The target is thiamine diphosphokinase from Clostridium, possibly a single domain of it: MNVAIISGGTPPSEKLLKSYLGKVDFIIAADKGSECLYNYNIVPDVLLGDFDSINRGVLNNVKAQVKEILQFPPEKDYTDTEIAINEAIKRGAREIYLFGALGSRMDHALGNIGLLLTSKKKGVVLKIIDDNNKIYLGENNMTLYGELGENISFHALSDIVKNFNIKGAKYNLEGYNMNLLDPRAICNEFMDTPIEISFDEGELLVLHSID

The starting design is a 64-residue minibinder: MRELFTDEDWAAYEALSPRLQRDFVMKLASYIAWARAEGDREGYSREGLRREIKEILKPLRELQ

Computed backbone of the complex, before any changes:
Amino acid sequence: MNVAIISGGTPPSEKLLKSYLGKVDFIIAADKGSECLYNYNIVPDVLLGDFDSINRGVLNNVKAQVKEILQFPPEKDYTDTEIAINEAIKRGAREIYLFGALGSRMDHALGNIGLLLTSKKKGVVLKIIDDNNKIYLGENNMTLYGELGENISFHALSDIVKNFNIKGAKYNLEGYNMNLLDPRAICNEFMDTPIEISFDEGELLVLHSID
Amino acid sequence: MRELFTDEDWAAYEALSPRLQRDFVMKLASYIAWARAEGDREGYSREGLRREIKEILKPLRELQ
């Protein structure tokens, strides 16, 4: 099951969101994230949150249309994004597309990148997406797709990423052991072919970006 | 996130190209995620993060 989650940060454009809806089976709106869905005439399957930041008029209309509403107290141990991910997993999500979670300058990424790892530990693929960025964990022997000139960068999300290889990119690598915070494998880009990556050990963060 | 920086380091961050600013944020976010997973409370404390921000910035300034 493929789940889209729209959190309350900077909303995805209608074009971006609709490009994913063809492969999404279930939509969760977290609090303010429901506002863009309302504006796009998209009804989520679940609306959840404390509802303190959502427009009152929008909330009333969404409540009338949504089959399932999960309201929580404002003072809680988990963010609305974390609650939404856990709810998706409980419902049998295998892949989650998370929108509205990065903020306008990627500042929300500081709190949300760890969710990639916690989701993986539960057997779930998480992708964090906005109009300019796509973030996910790399896997061994993975083919990556992007447009000619699209920016791509790689970061270790573990002590080391062993025997990291990049083929088909502007700047290729062979047999590189990439440490946490290693500046290597950033500022890369797609050529006219897919990129092939491999590595033997570790956790690899992949970021696609456009300006 | 401005609160995590000294004035000097913030100026250095703002001087980075947009591409390098994204890479900085990804490295800091990766560090935080790693430190929390390892239980390294000092590493993701305010003082620990200020130290790591300076170390992350250093090579990125050299790339531009």

The site includes a helical patch of the target (Met106, Leu110, Ile113), strands carrying Asn151, Ser153, His155, Leu205 and Leu207, and loops around Leu157 to Asp159 and Leu180 to Cys187. The binder lays its second helix across these surfaces, while its third helix meets the loop bearing Leu181, Pro183 and Ile186.

All structures here are computed, as is every verdict on whether a change strengthens, weakens or maintains binding; nothing is measured. Each variant is compared with the parent sequence, meaning the best design so far, and only an improvement is carried forward.

Is W34D worth making in the binder?

Prediction: Probably not; binding is predicted to fall sharply. Trp34, on the second helix, rests against the target's Ser158, Asp159 and Leu180 and hydrogen-bonds to Asp159. With aspartate there, the binder can no longer be placed reliably on the target. The likely reason is that a broad ring gives way to a short side chain whose negative charge would sit near that of Asp159.

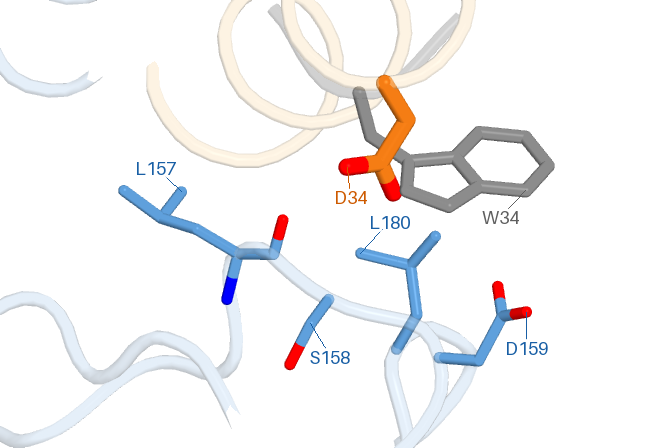
W34D beside target Leu157, Ser158, Asp159 and Leu180, with the old side chain in gray, the new one in orange and target residues in blue. Dashes in these pictures mark polar contacts in a single prediction; the discussion ignores those that don't recur across predictions.

What is the call on S30A: keep, cut or indifferent?

Prediction: Keep; computed binding improves. Ser30, on the second helix, only grazes a largely nonpolar group of target residues that includes Ile113, Leu157 and Leu205. Alanine makes steady contact with Leu157. Its methyl group probably suits these surroundings better than a hydroxyl, and alanine also favors helices. S30A enters the parent sequence.

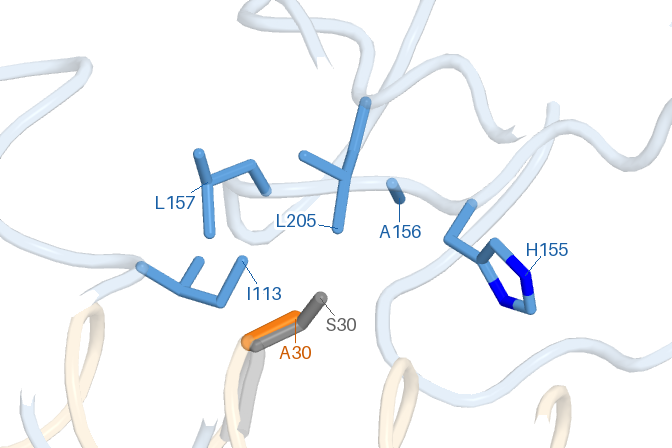
S30A among target Ile113, His155, Ala156, Leu157 and Leu205.

Good or bad for binding: L63M?

Prediction: Neither, as modelled. Leu63, near the end of the binder's third helix, lies against the target's Ile186, and methionine does the same. One nonpolar side chain seems to stand in for the other, and the parent sequence keeps leucine.

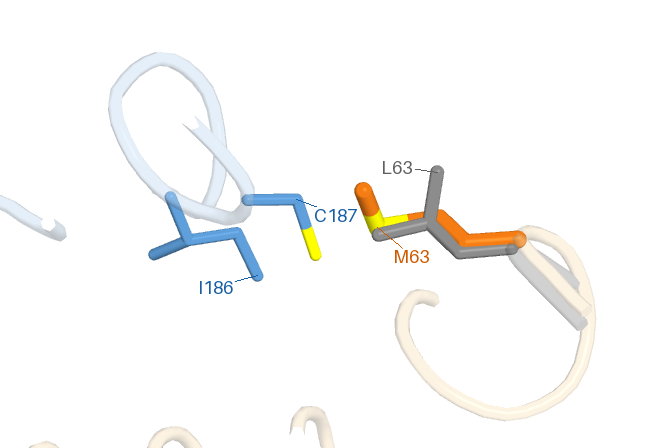
L63M near target Ile186 and Cys187.

Would D23H be worthwhile?

Prediction: Probably not; a large loss of binding is expected. Asp23, on the second helix, hydrogen-bonds to the target's Ser153 and His155 and touches Ile186. Histidine still touches Ile186 and bonds to its backbone, but both original hydrogen bonds vanish, and the binder's Lys27 loses contact with target Pro183. The compact carboxylate appears to fit this polar spot in a way the larger ring cannot.

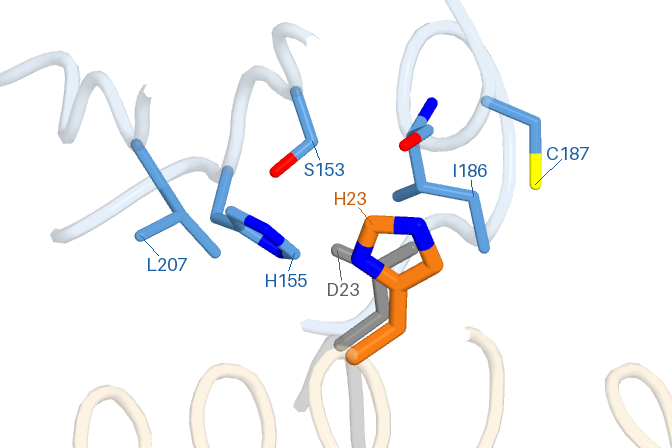
D23H with target Ser153, His155 and Ile186.

Keep, cut or indifferent: A37L?

Prediction: Indifferent; predicted binding is flat. Ala37, on the second helix, has no lasting contact with the target. Leucine is long enough to reach the target's Leu117, but this contact may be too peripheral to matter. Alanine stays.

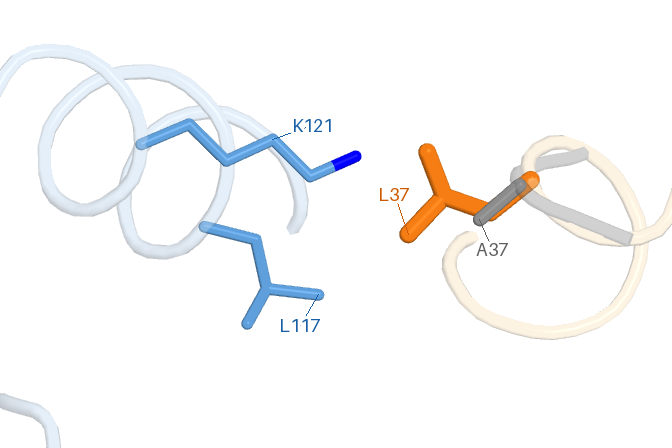
A37L near target Leu117 and Lys121.

Is L63Y good or bad for binding?

Prediction: Neither; computed binding holds about level. Tyrosine preserves the contact that binder Leu63 makes with target Ile186, extends to Cys187 and hydrogen-bonds to the backbone of Pro183. The added contacts bring no clear benefit, perhaps because the new bond merely replaces one with water.

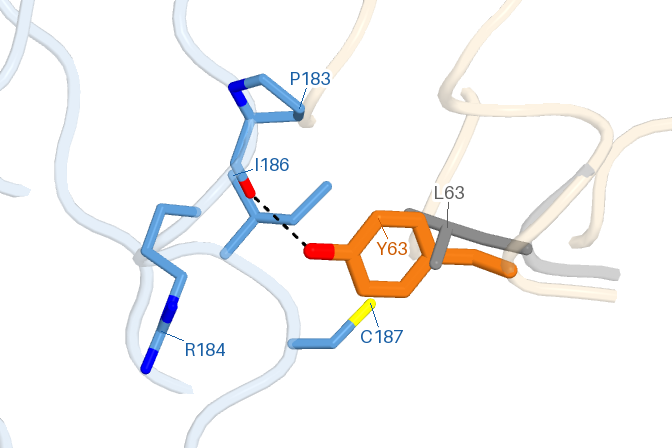
L63Y beside target Pro183, Arg184, Ile186 and Cys187.

Consider V25I for the binder. Is it worth it?

Prediction: Not for binding; no real difference is expected. Valine and isoleucine at this second-helix position both lean on the target's Met106. Both are nonpolar and beta-branched, and the extra carbon finds no new partner.

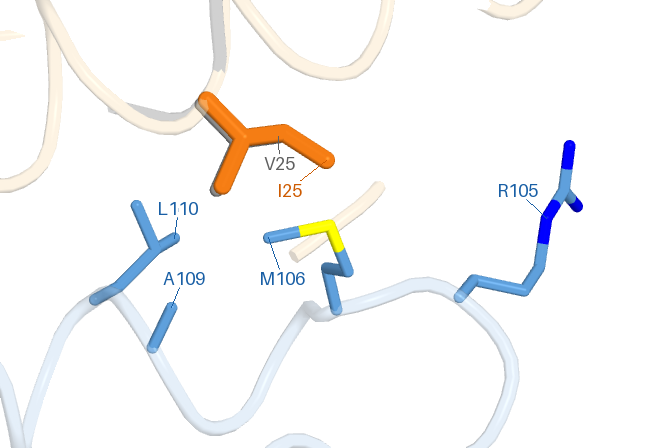
V25I with target Arg105, Met106, Ala109 and Leu110.

How should I32H be called: keep, cut or indifferent?

Prediction: Indifferent; modelled binding hardly moves. Ile32, on the second helix, sits against the target's Leu110. Histidine retains that contact and adds a hydrogen bond to the Leu110 backbone. Elsewhere, binder Met1 parts from target Leu110, and binder Arg22 from target Met106, so gains and losses may cancel.

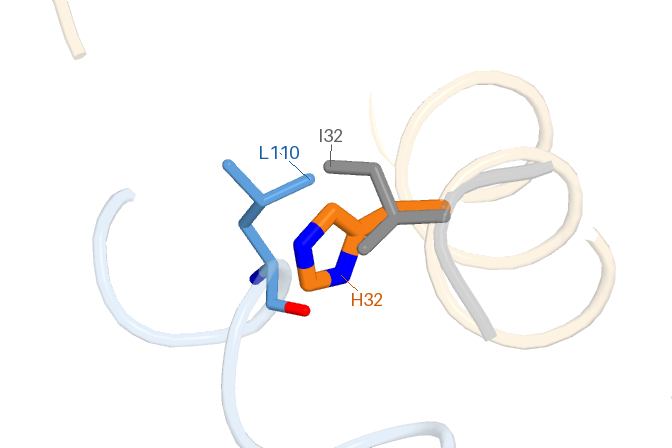
I32H beside target Leu110.

Good or bad for binding: L28H?

Prediction: Bad, with a large predicted loss. Leu28, on the second helix, also contacts the target's Leu110, but histidine here leaves the binder without a dependable bound arrangement. Position 28 plausibly needs nonpolar packing that a polar ring disrupts. The contacts alone do not explain why histidine is tolerated at 32 and not at 28: sharing a target partner does not make two positions equivalent.

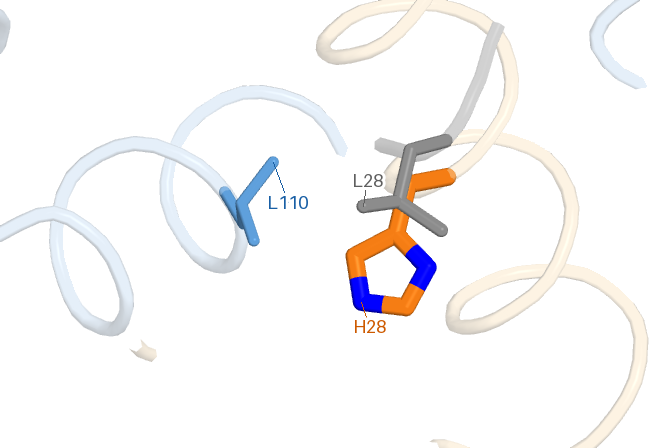
L28H beside target Leu110.

Is K27N worth making?

Prediction: Not for binding, which is expected to stay about the same. Lys27, on the second helix, touches the target's His155, Leu181 and Pro183, and hydrogen-bonds to His155 and the backbone of Asp182. The shorter asparagine keeps only the His155 bond and the Leu181 contact. This suggests that lysine's charge and longer reach give little net benefit.

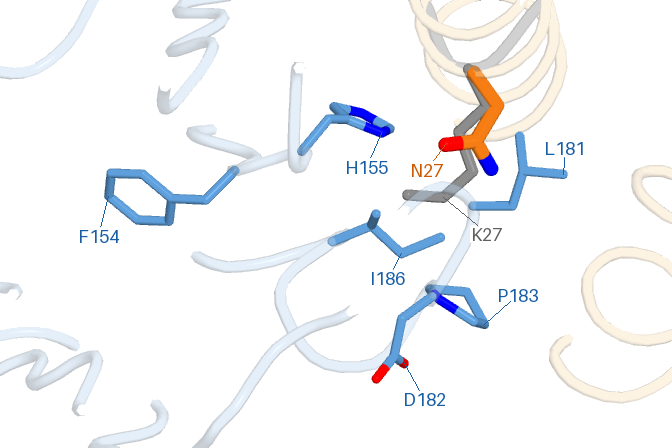
K27N with target His155, Leu181, Asp182 and Pro183.

What is the call on K27M: keep, cut or indifferent?

Prediction: Keep; binding is predicted to improve. Methionine gives up the hydrogen bonds of binder Lys27 and its contact with target Pro183, but still nestles against His155 and Leu181. Meanwhile, binder Arg22 gains a hydrogen bond to target Asn133 and loses contact with Met106. A reasonable inference is that methionine covers this patch without the cost of drawing a polar group, whether lysine's or asparagine's, out of water. K27M joins S30A in the parent sequence.

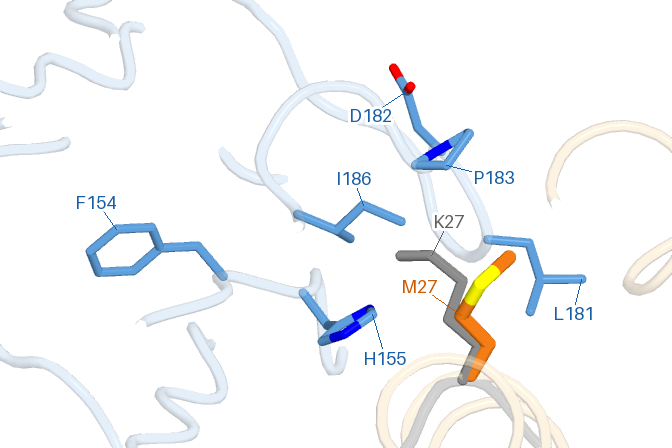
K27M with target His155, Leu181, Asp182 and Pro183.

Is R19Q good or bad for binding?

Prediction: Neither, as computed. Arg19, early in the second helix, hydrogen-bonds to the target's Asn151, touches Cys187 and forms a salt bridge with Glu189. Glutamine stays in contact with Asn151 and bonds to Ser209 instead. Either the new bond compensates, or the salt bridge contributes little. Arginine remains.

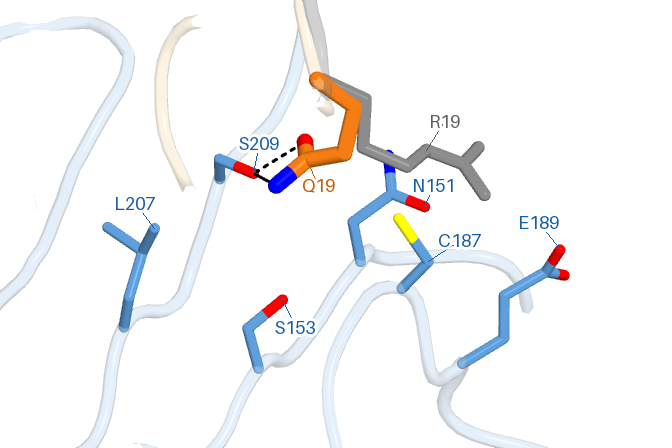
R19Q among target Asn151, Cys187, Glu189 and Ser209.

Would A29G be worthwhile for the binder?

Prediction: Not for binding; little difference is predicted. Ala29, on the second helix, sets its methyl group against the target's Leu110 and Ile113. Glycine only brushes them, and binder Ile32 also loses its contact with Leu110. Thinner packing and a more flexible backbone would usually carry a cost, so the contacts do not account for this tolerance.

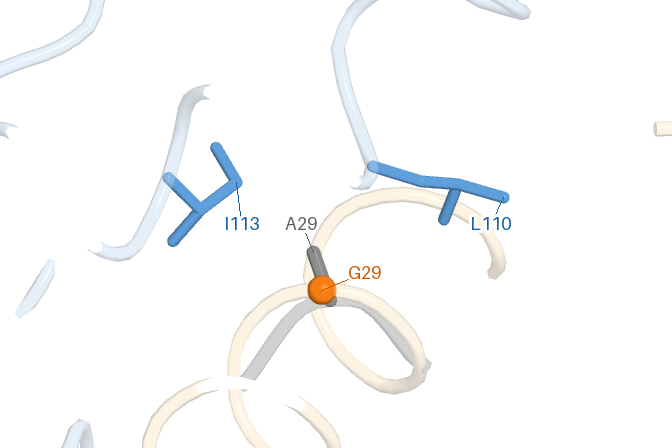
A29G near target Leu110 and Ile113.

Keep, cut or indifferent: M27Y?

Prediction: Cut; modelled binding worsens. Like binder Met27, tyrosine contacts the target's His155 and Leu181. It also reaches Asp182, Pro183 and Ile186 and hydrogen-bonds to the Asp182 backbone, while binder Pro59 loses contact with target Pro183. The rigid ring may crowd this loop and disturb its fit against the third helix, outweighing the added contacts. Methionine stays.

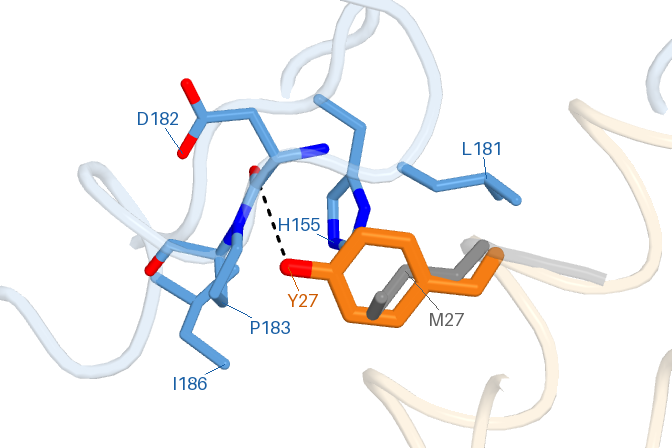
M27Y with target His155, Leu181, Asp182, Pro183 and Ile186.

Good or bad for binding: L63M, now that the parent sequence carries Met27?

Prediction: Again neither; expected binding is about the same. Leucine and methionine each touch the target's Ile186, so the change at binder position 27 seems not to alter what position 63 accepts.

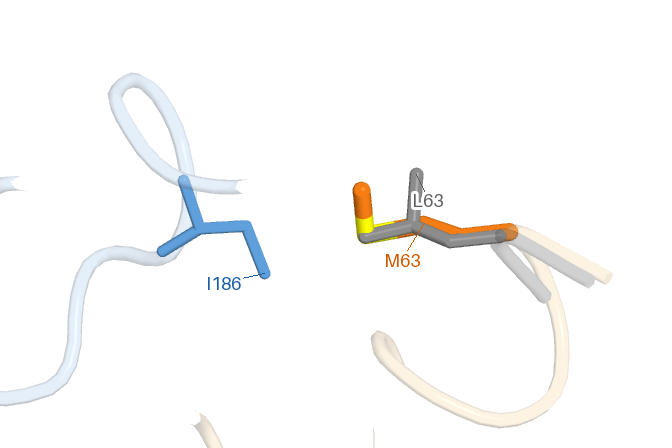
L63M beside target Ile186.

Consider P59K. Is it worth it?

Prediction: Not for binding; no clear shift is expected. Pro59, on the third helix, rests on the target's Pro183. Lysine maintains that contact and hydrogen-bonds to the backbone of Leu181. Binder Arg22 also gains contact with target Met106, and binder Leu63 with target Pro183. Why these additions bring no gain is unclear, though restraining a flexible, charged side chain may offset them.

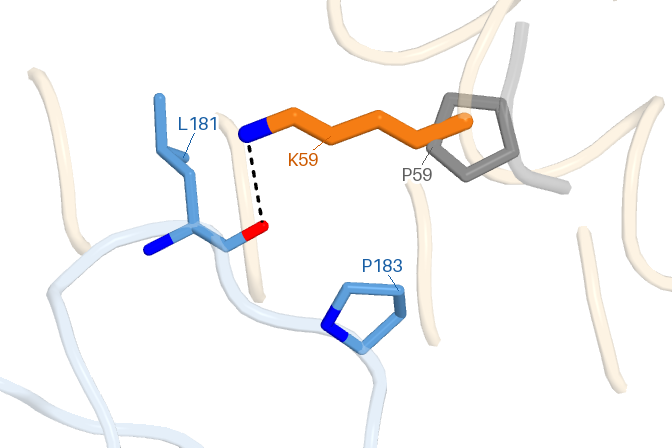
P59K near target Leu181 and Pro183.

What is the call on A37L with Met27 in place: keep, cut or indifferent?

Prediction: Indifferent; computed binding stays level. Binder Ala37 still has no stable partner on the target, and leucine now only skims the target's Leu117 and Lys121. This fits a position at the margin of the interface.

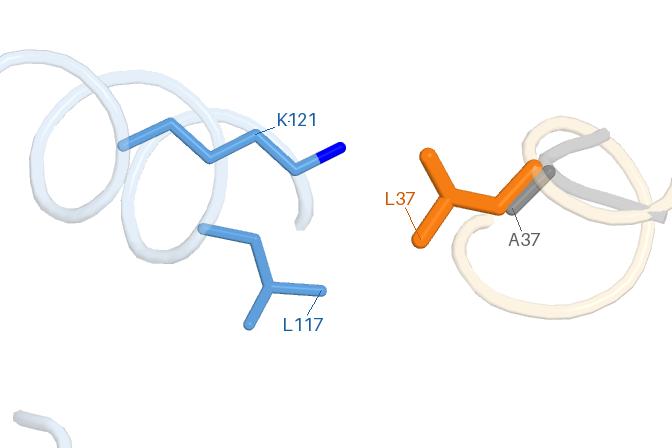
A37L with target Leu117 and Lys121.

The best design overall carries K27M and S30A, has a confidently modelled interface and is predicted to bind better than the starting design: MRELFTDEDWAAYEALSPRLQRDFVMMLAAYIAWARAEGDREGYSREGLRREIKEILKPLRELQ

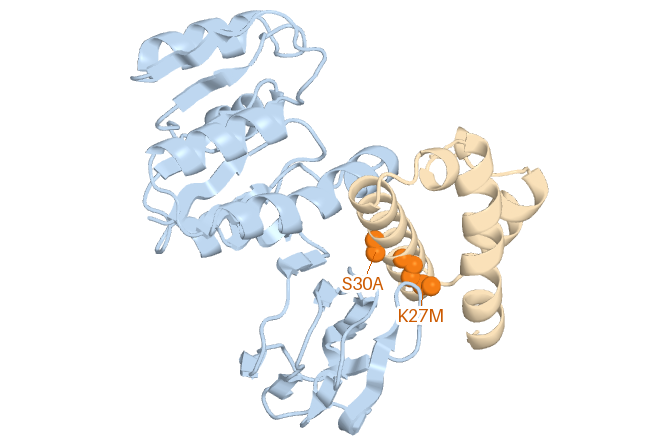
The whole final complex, with the target in pale blue, the binder in pale orange and the side chains changed by K27M and S30A as orange spheres.

For this target, the predictions favor a helix with a mostly nonpolar binding face and a well-placed polar anchor. The binder positions that appear to carry the interface are Asp23, whose carboxylate bonds to target Ser153 and His155; Leu28, a nonpolar partner for target Leu110; and Trp34, a large ring against target Ser158 and Leu180. Each is probed by only one replacement, so other side chains might also serve. Binder Met26 lies among target Ile113, Ile135, His155, Leu205 and Leu207, but its importance is untested.

The predicted gains come from replacing polar side chains with nonpolar ones of similar size: a small alanine at binder position 30, facing target Leu157, and a flexible methionine at 27, against target His155 and Leu181. Binder positions 19, 25, 29, 32, 37, 59 and 63 accept the changes tried without a clear gain, even where these add contacts or hydrogen bonds. The predictions argue against aspartate at 34, histidine at 23 or 28, and a bulky tyrosine at 27.